The site presented by this single-strand binding protein from Nocardioidaceae poses a problem of mixed chemistry. Its strands and loops are rich in arginine, yet glutamates and nonpolar side chains lie among the positive charges. A binder has to accommodate all of these at close quarters.

Target sequence: MTVARVEKEPSPDDGERMGPAGGLATVNEVRLIGRLSLAAEERDLPSGDQLTAFRVVVNRPRDKRRGSRVQIDALECHTWVARVRRAAMTWQVGDVIEVNGSLRRRFFKTGGRLQSMTEVEVLTARRVSRAAAATRQAS

The starting design, a helical minibinder of 73 residues: EESIQDLHDRLVDRAVDDGPTPEAVRAFREIFREIADSREFFRRMAGQLYDHLAAAESPEVARRFLAEIFRGQ

Folding the sequences together gives this model.
């Protein structure tokens, strides 16, 4: 009897990455925590739907090649979700906001051409902290 | 081909590195003139420029740069 005592290691293709039909799940998830730099604005679309838009600033890690200069990402956000829209209308510029959602493209006709922006479509959000009164400023 | 947003983003990155130069003012003036037919897109692009400069330099520098871009409008 020479039954091998070698444990069989799982193959990389044991089906964990791909289902039997070859279906692959997709993921489009974004979480941001940053400062509100554009107060939320409600917009009515031609379809009659309501969209609320705002902008969240997130600091980038410092890059020593650029000295002590602060670099950011200013991330355009929008939401269709009524609870989030109502909450957003209470936020002030400088408040720290946490958002969760997904990346979406928005299209604009301008300059005689179709332009696009990638935005965060927000599904949930909350105010993490309020801006101090002395730091809130008009843009 | 490069979209207006891609060009704008590239110019913003340049302005953060080099500061508000006369060349940068002229380039942004051209962009904002071209997109003046969309209030929403115009305001988004201006806000993007403001936020990056205010963080990299100061709110005062950002305000002065935008004022220079929009002077005479």
């Amino acid at each position: 009897m020479t039954v091998a005592r070698v444990e069989k290691e799982p193959s990389p293709d044991d089906g964990e990455r791909m289902g039997p039909a070859g279906g692959l799940a997709t993921v489009n998830e974004v979480r941001l925590i940053g400062r509100l730099s554009l107060a939320a604005e409600e917009r009515d679309l031609p379809s009659g739907d309501q969209l609320t838009a705002f902008r969240v600033v997130v600091n980038r890690p410092r890059d020593k090649r650029r000295g002590s200069r602060v670099q950011i990402d200013a991330l355009e956000c929008h939401t269709w979700v009524a609870r989030v829209r109502r909450a957003a209308m209470t936020w002030q510029v400088g408040d720290v906001i946490e958002v969760n959602g997904s990346l979406r493209r928005r299209f604009f006709k301008t300059g005689g051409r179709l332009q696009s922006m990638t935005e965060v479509e927000v599904l949930t959000a909350r105010r993490v902290s309020r801006a101090a009164a002395a730091t809130r400023q008009a843009s | 081909e490069e979209s207006i947003q891609d060009l704008h983003d590239r110019l913003v990155d340049r302005a953060v590195d080099d500061g508000p130069t006369p060349e940068a003012v002229r380039a942004f003036r051209e962009i904002f003139r071209e997109i003046a037919d969309s209030r929403e897109f115009f305001r988004r692009m201006a806000g993007q420029l403001y936020d990056h400069l205010a963080a990299a330099e100061s709110p005062e520098v950002a305000r002065r740069f935008l004022a220079e871009i929009f002077r005479g409008q």

Every structure and binding change described here comes from computation, and none has been observed experimentally. Each candidate adds one or more swaps to the best design so far and is compared with it.

## Q5P

Binder Q5, in helix 1, lies against target M117. What does Q5P do?

Prediction: Binding is boosted, and the swap is carried forward. P5 rests on target Q115, and the backbone of binder E2 gains a hydrogen bond to target R113. Proline is often tolerated near the start of a helix and may steady this end of the binder.

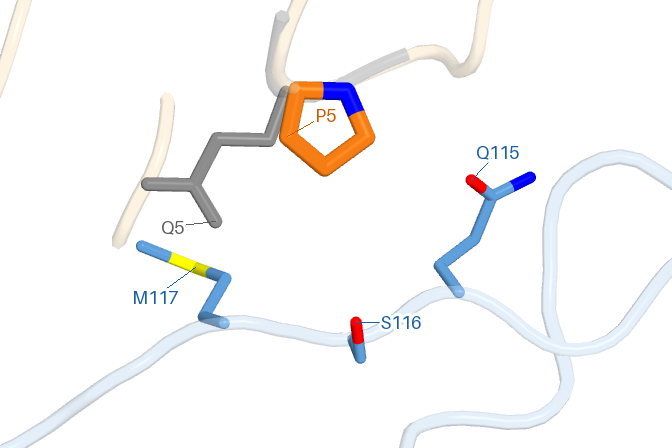
Q5P beside target Q115, S116 and M117, with the old side chain gray, the new one orange and target residues blue. Throughout, dashed lines are the polar contacts of just the one model drawn; the text goes by what most predictions agree on, which may be fewer bonds.

## E57P

Binder E57, in helix 3, forms a salt bridge with target R69. How does E57P fare?

Prediction: The complex is greatly destabilized, and no reliable bound arrangement emerges. Proline lacks the backbone NH that helical hydrogen bonding needs, so it may distort helix 3.

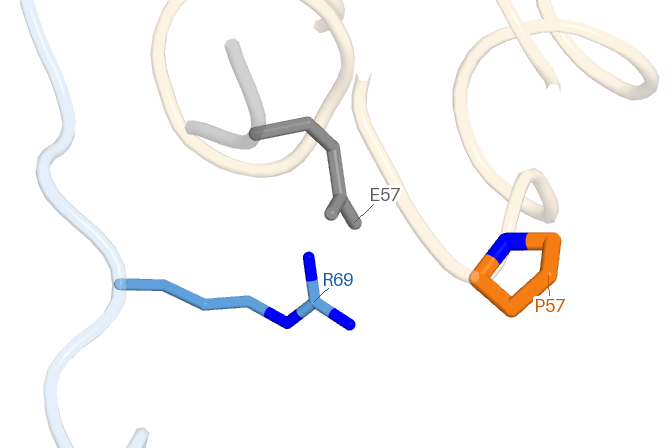
E57P, overlaid on the earlier design's pose, near target R69.

## R44F+Q48E

In helix 3, binder R44 touches target E76, F108 and M117 and pairs with E119, close to target R43 and R106. Binder Q48 hydrogen-bonds to target E76 and the A74 backbone. What follows from R44F+Q48E?

Prediction: Affinity falls sharply. F44 lies against E76 and M117, while E48 pairs with target R55 and gives up the glutamine's bonds. Losing those may be costly, but the two swaps' effects cannot be separated.

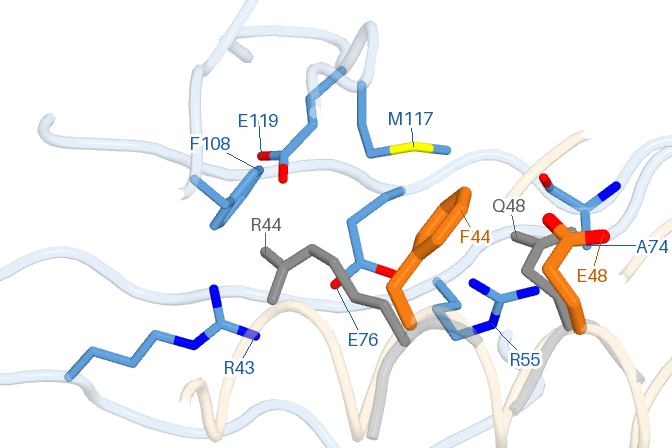
R44F+Q48E among target R43, R55, A74, E76, F108, M117 and E119.

## Q48H

Binder Q48 rests on target A74, bonding to its backbone and to target E76. What happens with Q48H?

Prediction: The modelled interaction gets much weaker. H48 still bonds to E76, but the bond to the A74 backbone disappears, as does the salt bridge from binder R43 to target E41. The ring probably cannot reproduce the amide's geometry.

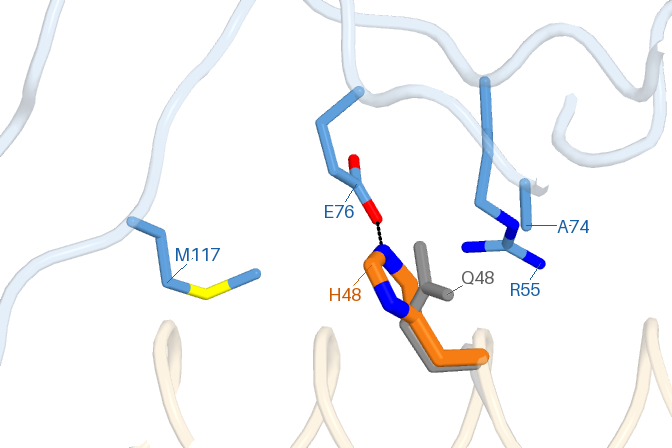
Q48H with target R55, A74, E76 and M117.

## Q48F

What if Q48F puts an aromatic ring where binder Q48 meets target A74 and E76?

Prediction: The effect is strongly negative. F48 touches A74, but its side chain cannot make the glutamine's hydrogen bonds. Nonpolar contact seems a poor substitute for them.

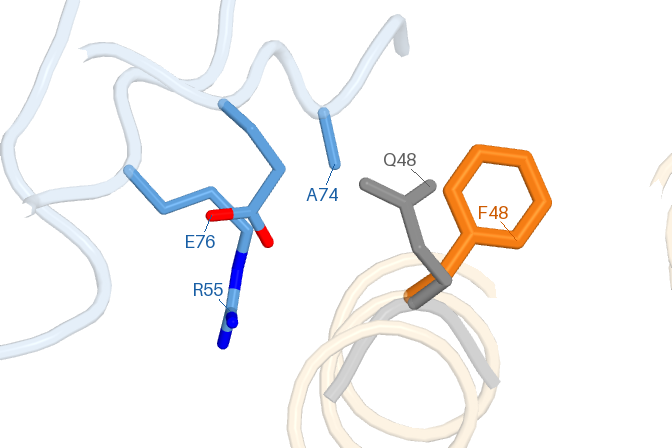
Q48F next to target R55, A74 and E76.

## D37E

Binder D37, in the loop before helix 3, touches and hydrogen-bonds to target T110. What does the longer acid of D37E bring?

Prediction: Binding is diminished. E37 only grazes the target stretch from K109 to G112. The extra methylene probably carries the carboxylate out of position for T110.

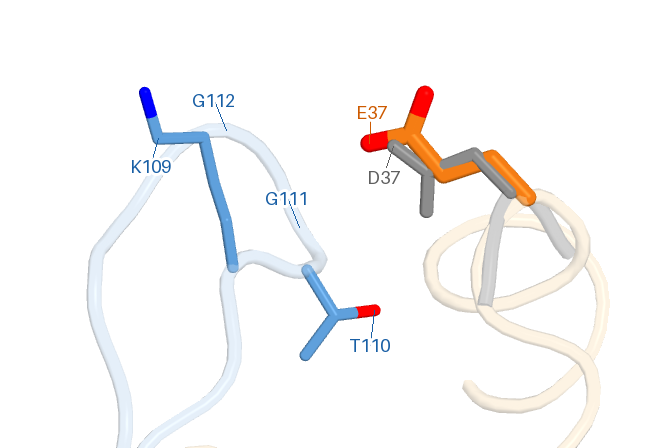
D37E alongside target K109, T110, G111 and G112.

## D17E+D37F

Binder D17, in helix 1, pairs with target R66, and binder D37 bonds to target T110. How does D17E+D37F compare?

Prediction: It destabilizes the complex considerably. E17 trades the salt bridge for a backbone bond to target R69, and F37 touches T110 without bonding. Binder E34 and I35 also lose backbone bonds to target G111 and T110, respectively. That region appears to loosen, though either swap could contribute.

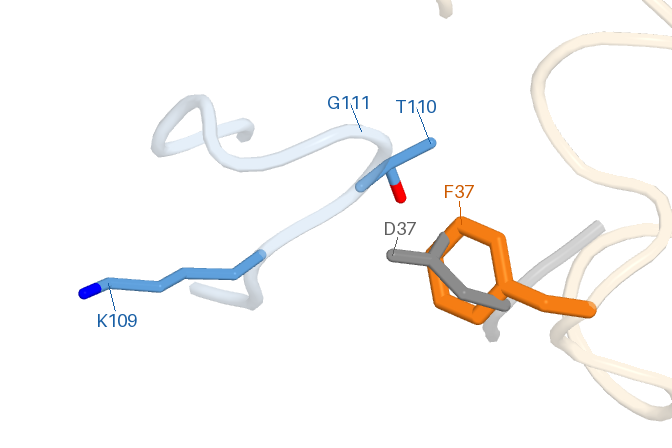
D37F near target K109, T110 and G111.

## S38T

Binder S38, another loop residue, sits against target T110. What is the effect of S38T?

Prediction: Affinity falls. T38 adds a hydrogen bond to T110, but binder E2, P5 and E34 lose their respective contacts with target R113, Q115 and G111. The added methyl may nudge this part of the target out of place.

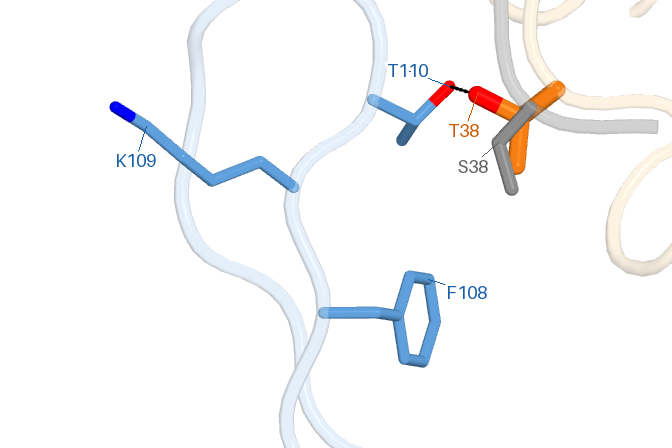
S38T beside target F108, K109 and T110.

## D51V

Binder D51, in helix 3, hydrogen-bonds to target S37, pairs with R55 and touches V57. Where does D51V lead?

Prediction: The interaction gets far weaker, and the binder's placement becomes uncertain. Valine can satisfy neither the serine hydroxyl nor the arginine's charge, which likely removes an anchor.

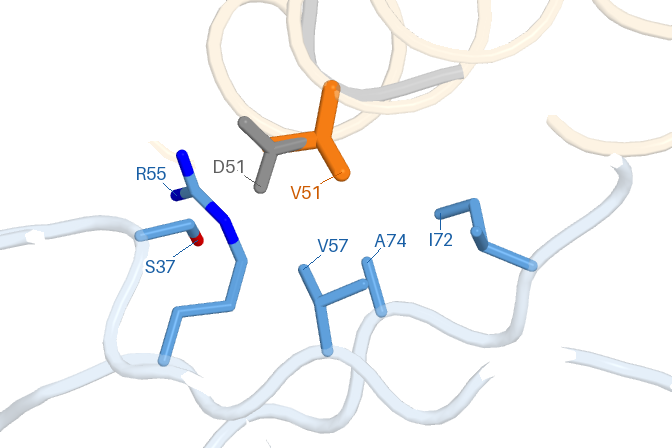
D51V, superimposed on the earlier design's pose, with target S37, R55, V57, I72 and A74.

## H52Q

Binder H52, in helix 3, lies on target I72 and bonds to its backbone. What comes of H52Q?

Prediction: The effect is negative. Q52 keeps both kinds of contact, so they do not explain the result. Perhaps the rigid ring fits I72 more snugly than a flexible amide side chain.

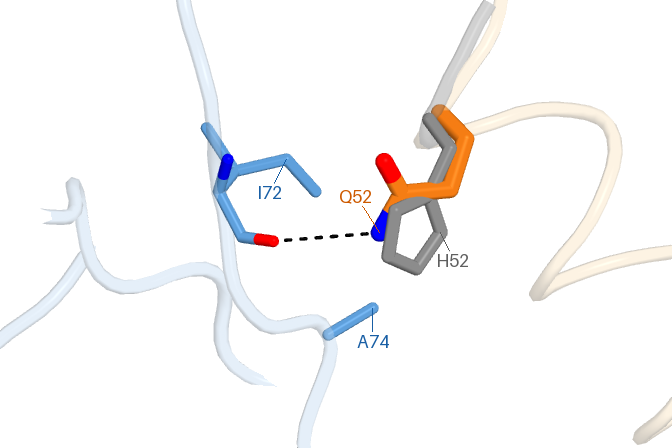
H52Q against target I72 and A74.

## H8F+E57Y

Binder H8, in helix 1, has no lasting contact with the target, while binder E57 pairs with target R69. What does H8F+E57Y do?

Prediction: The pair stabilizes the complex, and both swaps are kept. Y57 lies against R69, as aromatic rings often do with arginine, and the backbone of binder G47 gains a bond to target R55. F8 still makes no lasting contact but might act within the binder, so neither swap can take sole credit. The lost salt bridge looks dispensable, suggesting that the trouble with E57P is proline itself.

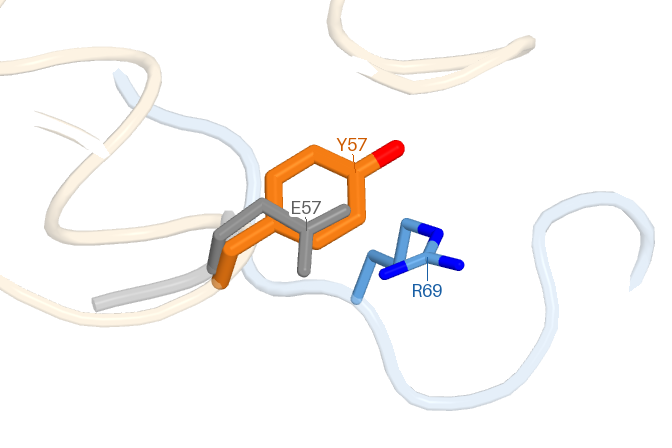
E57Y with target R69.

## I4T+G47Q

Binder I4, in helix 1, rests on target Q115 and bonds to it through its own backbone. Binder G47, in helix 3, makes a backbone bond to target R55. How does I4T+G47Q turn out?

Prediction: Binding is greatly diminished. T4 bonds to target R113 and Q115, and Q47 touches target L38 and bonds to R55. However, binder E40 and R44 leave target F108, and binder D51 leaves target V57. One or both swaps may shift helix 3, giving up packing for new hydrogen bonds.

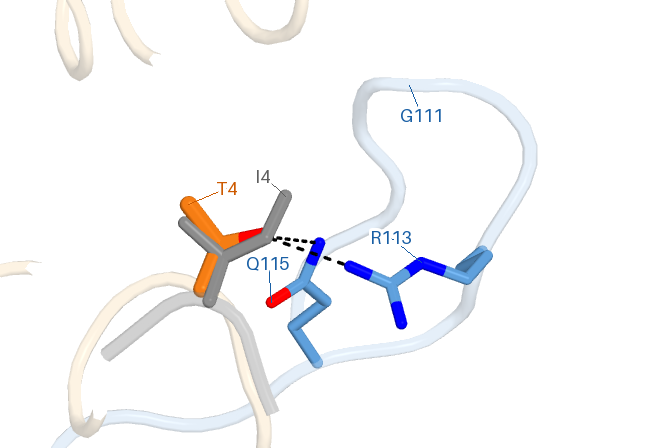
I4T near target G111, R113 and Q115.

## D37N+Q48N

Binder D37 bonds to target T110 and the G111 backbone, and binder Q48 to target E76 and the A74 backbone. What results from D37N+Q48N?

Prediction: Affinity drops steeply. N37 retains only its bond to T110, N48 hardly reaches target R55 or A74, and binder E40 and R44 lose contact with target F108. Asparagine looks too short for position 48, although D37N may share the responsibility.

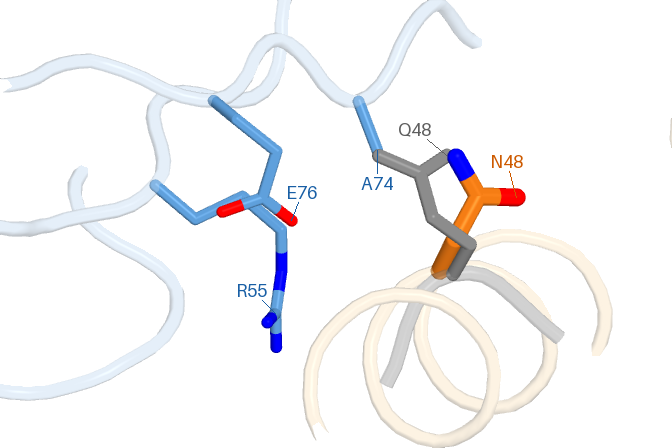
Q48N with target R55, A74 and E76.

## E2K

Near the binder's N-terminus, the backbone of E2 bonds to target R113. What does the charge reversal E2K do?

Prediction: Affinity is essentially unchanged, and the swap is not adopted. K2 merely brushes R113. The original bond does not use the side chain, and this peripheral contact probably contributes little.

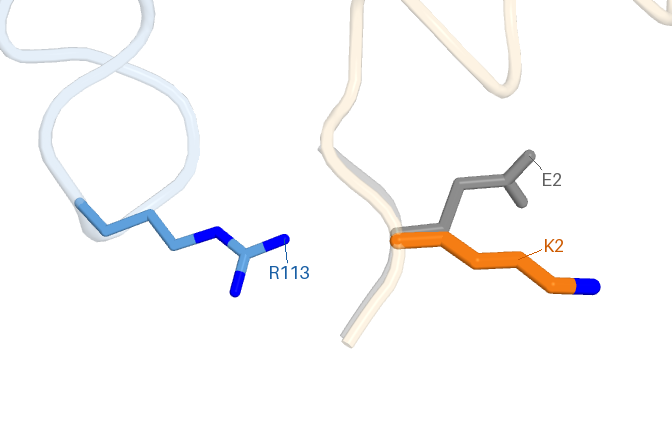
E2K beside target R113.

## V16E+H52V

Binder V16, in helix 1, only skims target R66 and R69, while binder H52 rests on target I72 and bonds to its backbone. How does V16E+H52V fare?

Prediction: The modelled interaction weakens greatly. E16 pairs with R66 and touches target Q71, while V52 contacts I72 without a hydrogen bond. Losing the histidine is a plausible cause, given H52Q, but V16E is not tested alone.

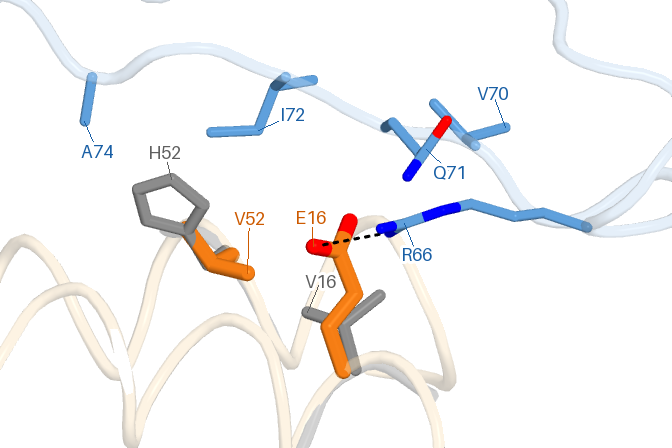
V16E+H52V among target R66, V70, Q71, I72 and A74.

## D51L

Binder D51 meets target S37, R55 and V57. What happens when D51L supplies a side chain of similar shape without the charge?

Prediction: The complex is severely destabilized, with no dependable binding geometry. Leucine suits helices better than valine does, so their shared outcome points to the missing carboxylate as the likely cause.

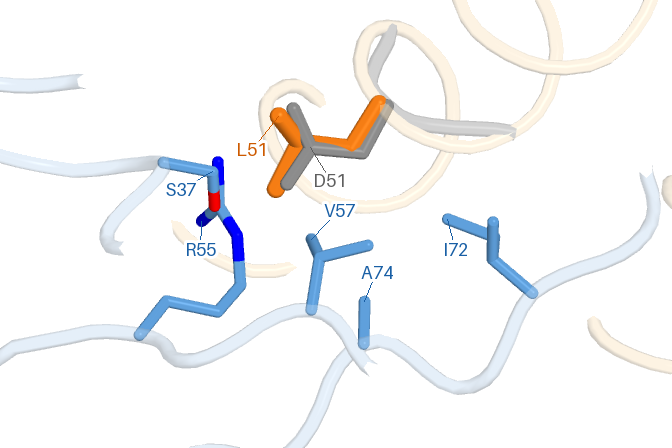
D51L, placed on the earlier design's pose, with target S37, R55, V57, I72 and A74.

## R44M

Binder R44 touches target E76 and F108 and pairs with E119, with target R43 and R106 nearby. What does R44M change?

Prediction: Affinity rises, and the swap is retained. M44 fits against target E76, F108 and M117. Relief from charge repulsion, together with nonpolar packing, probably outweighs the lost salt bridge. R44F also removes the charge, but it misses F108 and comes with Q48E, so it is no clean comparison.

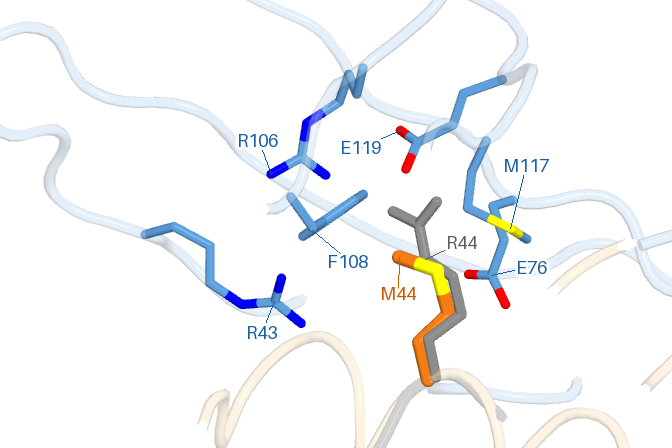
R44M amid target R43, E76, R106, F108, M117 and E119.

## S38L

Binder S38 nestles against target T110. What does S38L make of this spot?

Prediction: The effect is heavily negative. L38 of the binder contacts target F108 instead, and binder E2, P5 and E34 lose the same contacts as with S38T. Extra bulk here seems to displace the neighboring interface.

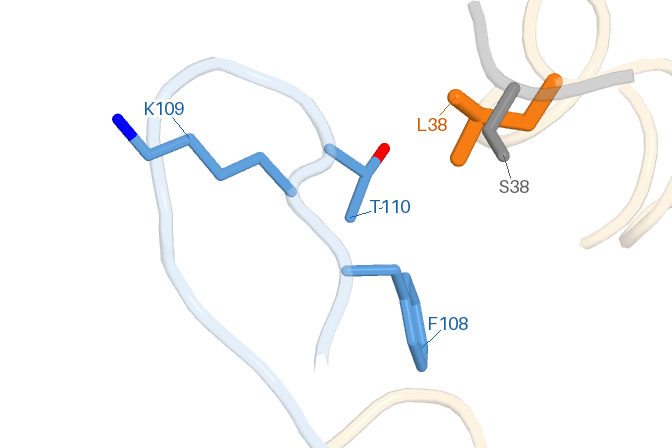
S38L next to target F108, K109 and T110.

## D51E

Binder D51 bonds to target S37, pairs with R55 and touches V57. How does D51E, which keeps the charge, compare?

Prediction: Binding is diminished, though less than with valine or leucine. E51 still bonds to S37 and touches target V57 and A74, but the R55 salt bridge is gone. Aspartate's length apparently lets it serve both polar partners.

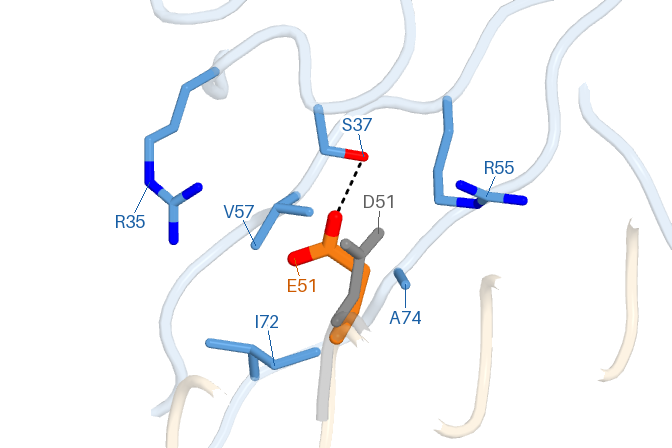
D51E with target R35, S37, R55, V57, I72 and A74.

## What the target wants

The best design overall carries Q5P+H8F+R44M+E57Y. It is predicted to bind much more strongly than the start, with a confidently modelled interface.

Final sequence: EESIPDLFDRLVDRAVDDGPTPEAVRAFREIFREIADSREFFRMMAGQLYDHLAAAYSPEVARRFLAEIFRGQ

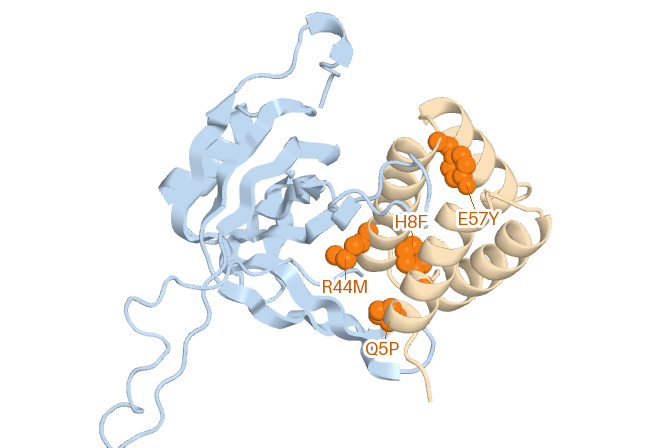
The final complex, with the target pale blue, the binder pale orange and side chains that differ from the start as orange spheres.

The predictions favor a binder whose helix 3 carries precisely sized polar side chains: glutamine at 48 for target A74 and E76, aspartate at 51 for target S37 and R55, and histidine at 52 for target I72. At binder position 44, they prefer neutral, flexible methionine against target F108 and M117. Binder E40, paired with target R43 and R106, and binder F41, lying on target F108, T110, Q115 and M117, are also central contacts, though neither is varied.

In the binder's loop, short D37 and small S38 best suit target T110. Toward the edges, the predictions favor proline at binder position 5 and, as a pair, phenylalanine at 8 with tyrosine at 57. They argue against proline at 57, added bulk at 38, nonpolar residues at 48 or 51, and longer acids at 37 or 51. New hydrogen bonds or salt bridges are not expected to help when they come at the cost of these well-fitted contacts.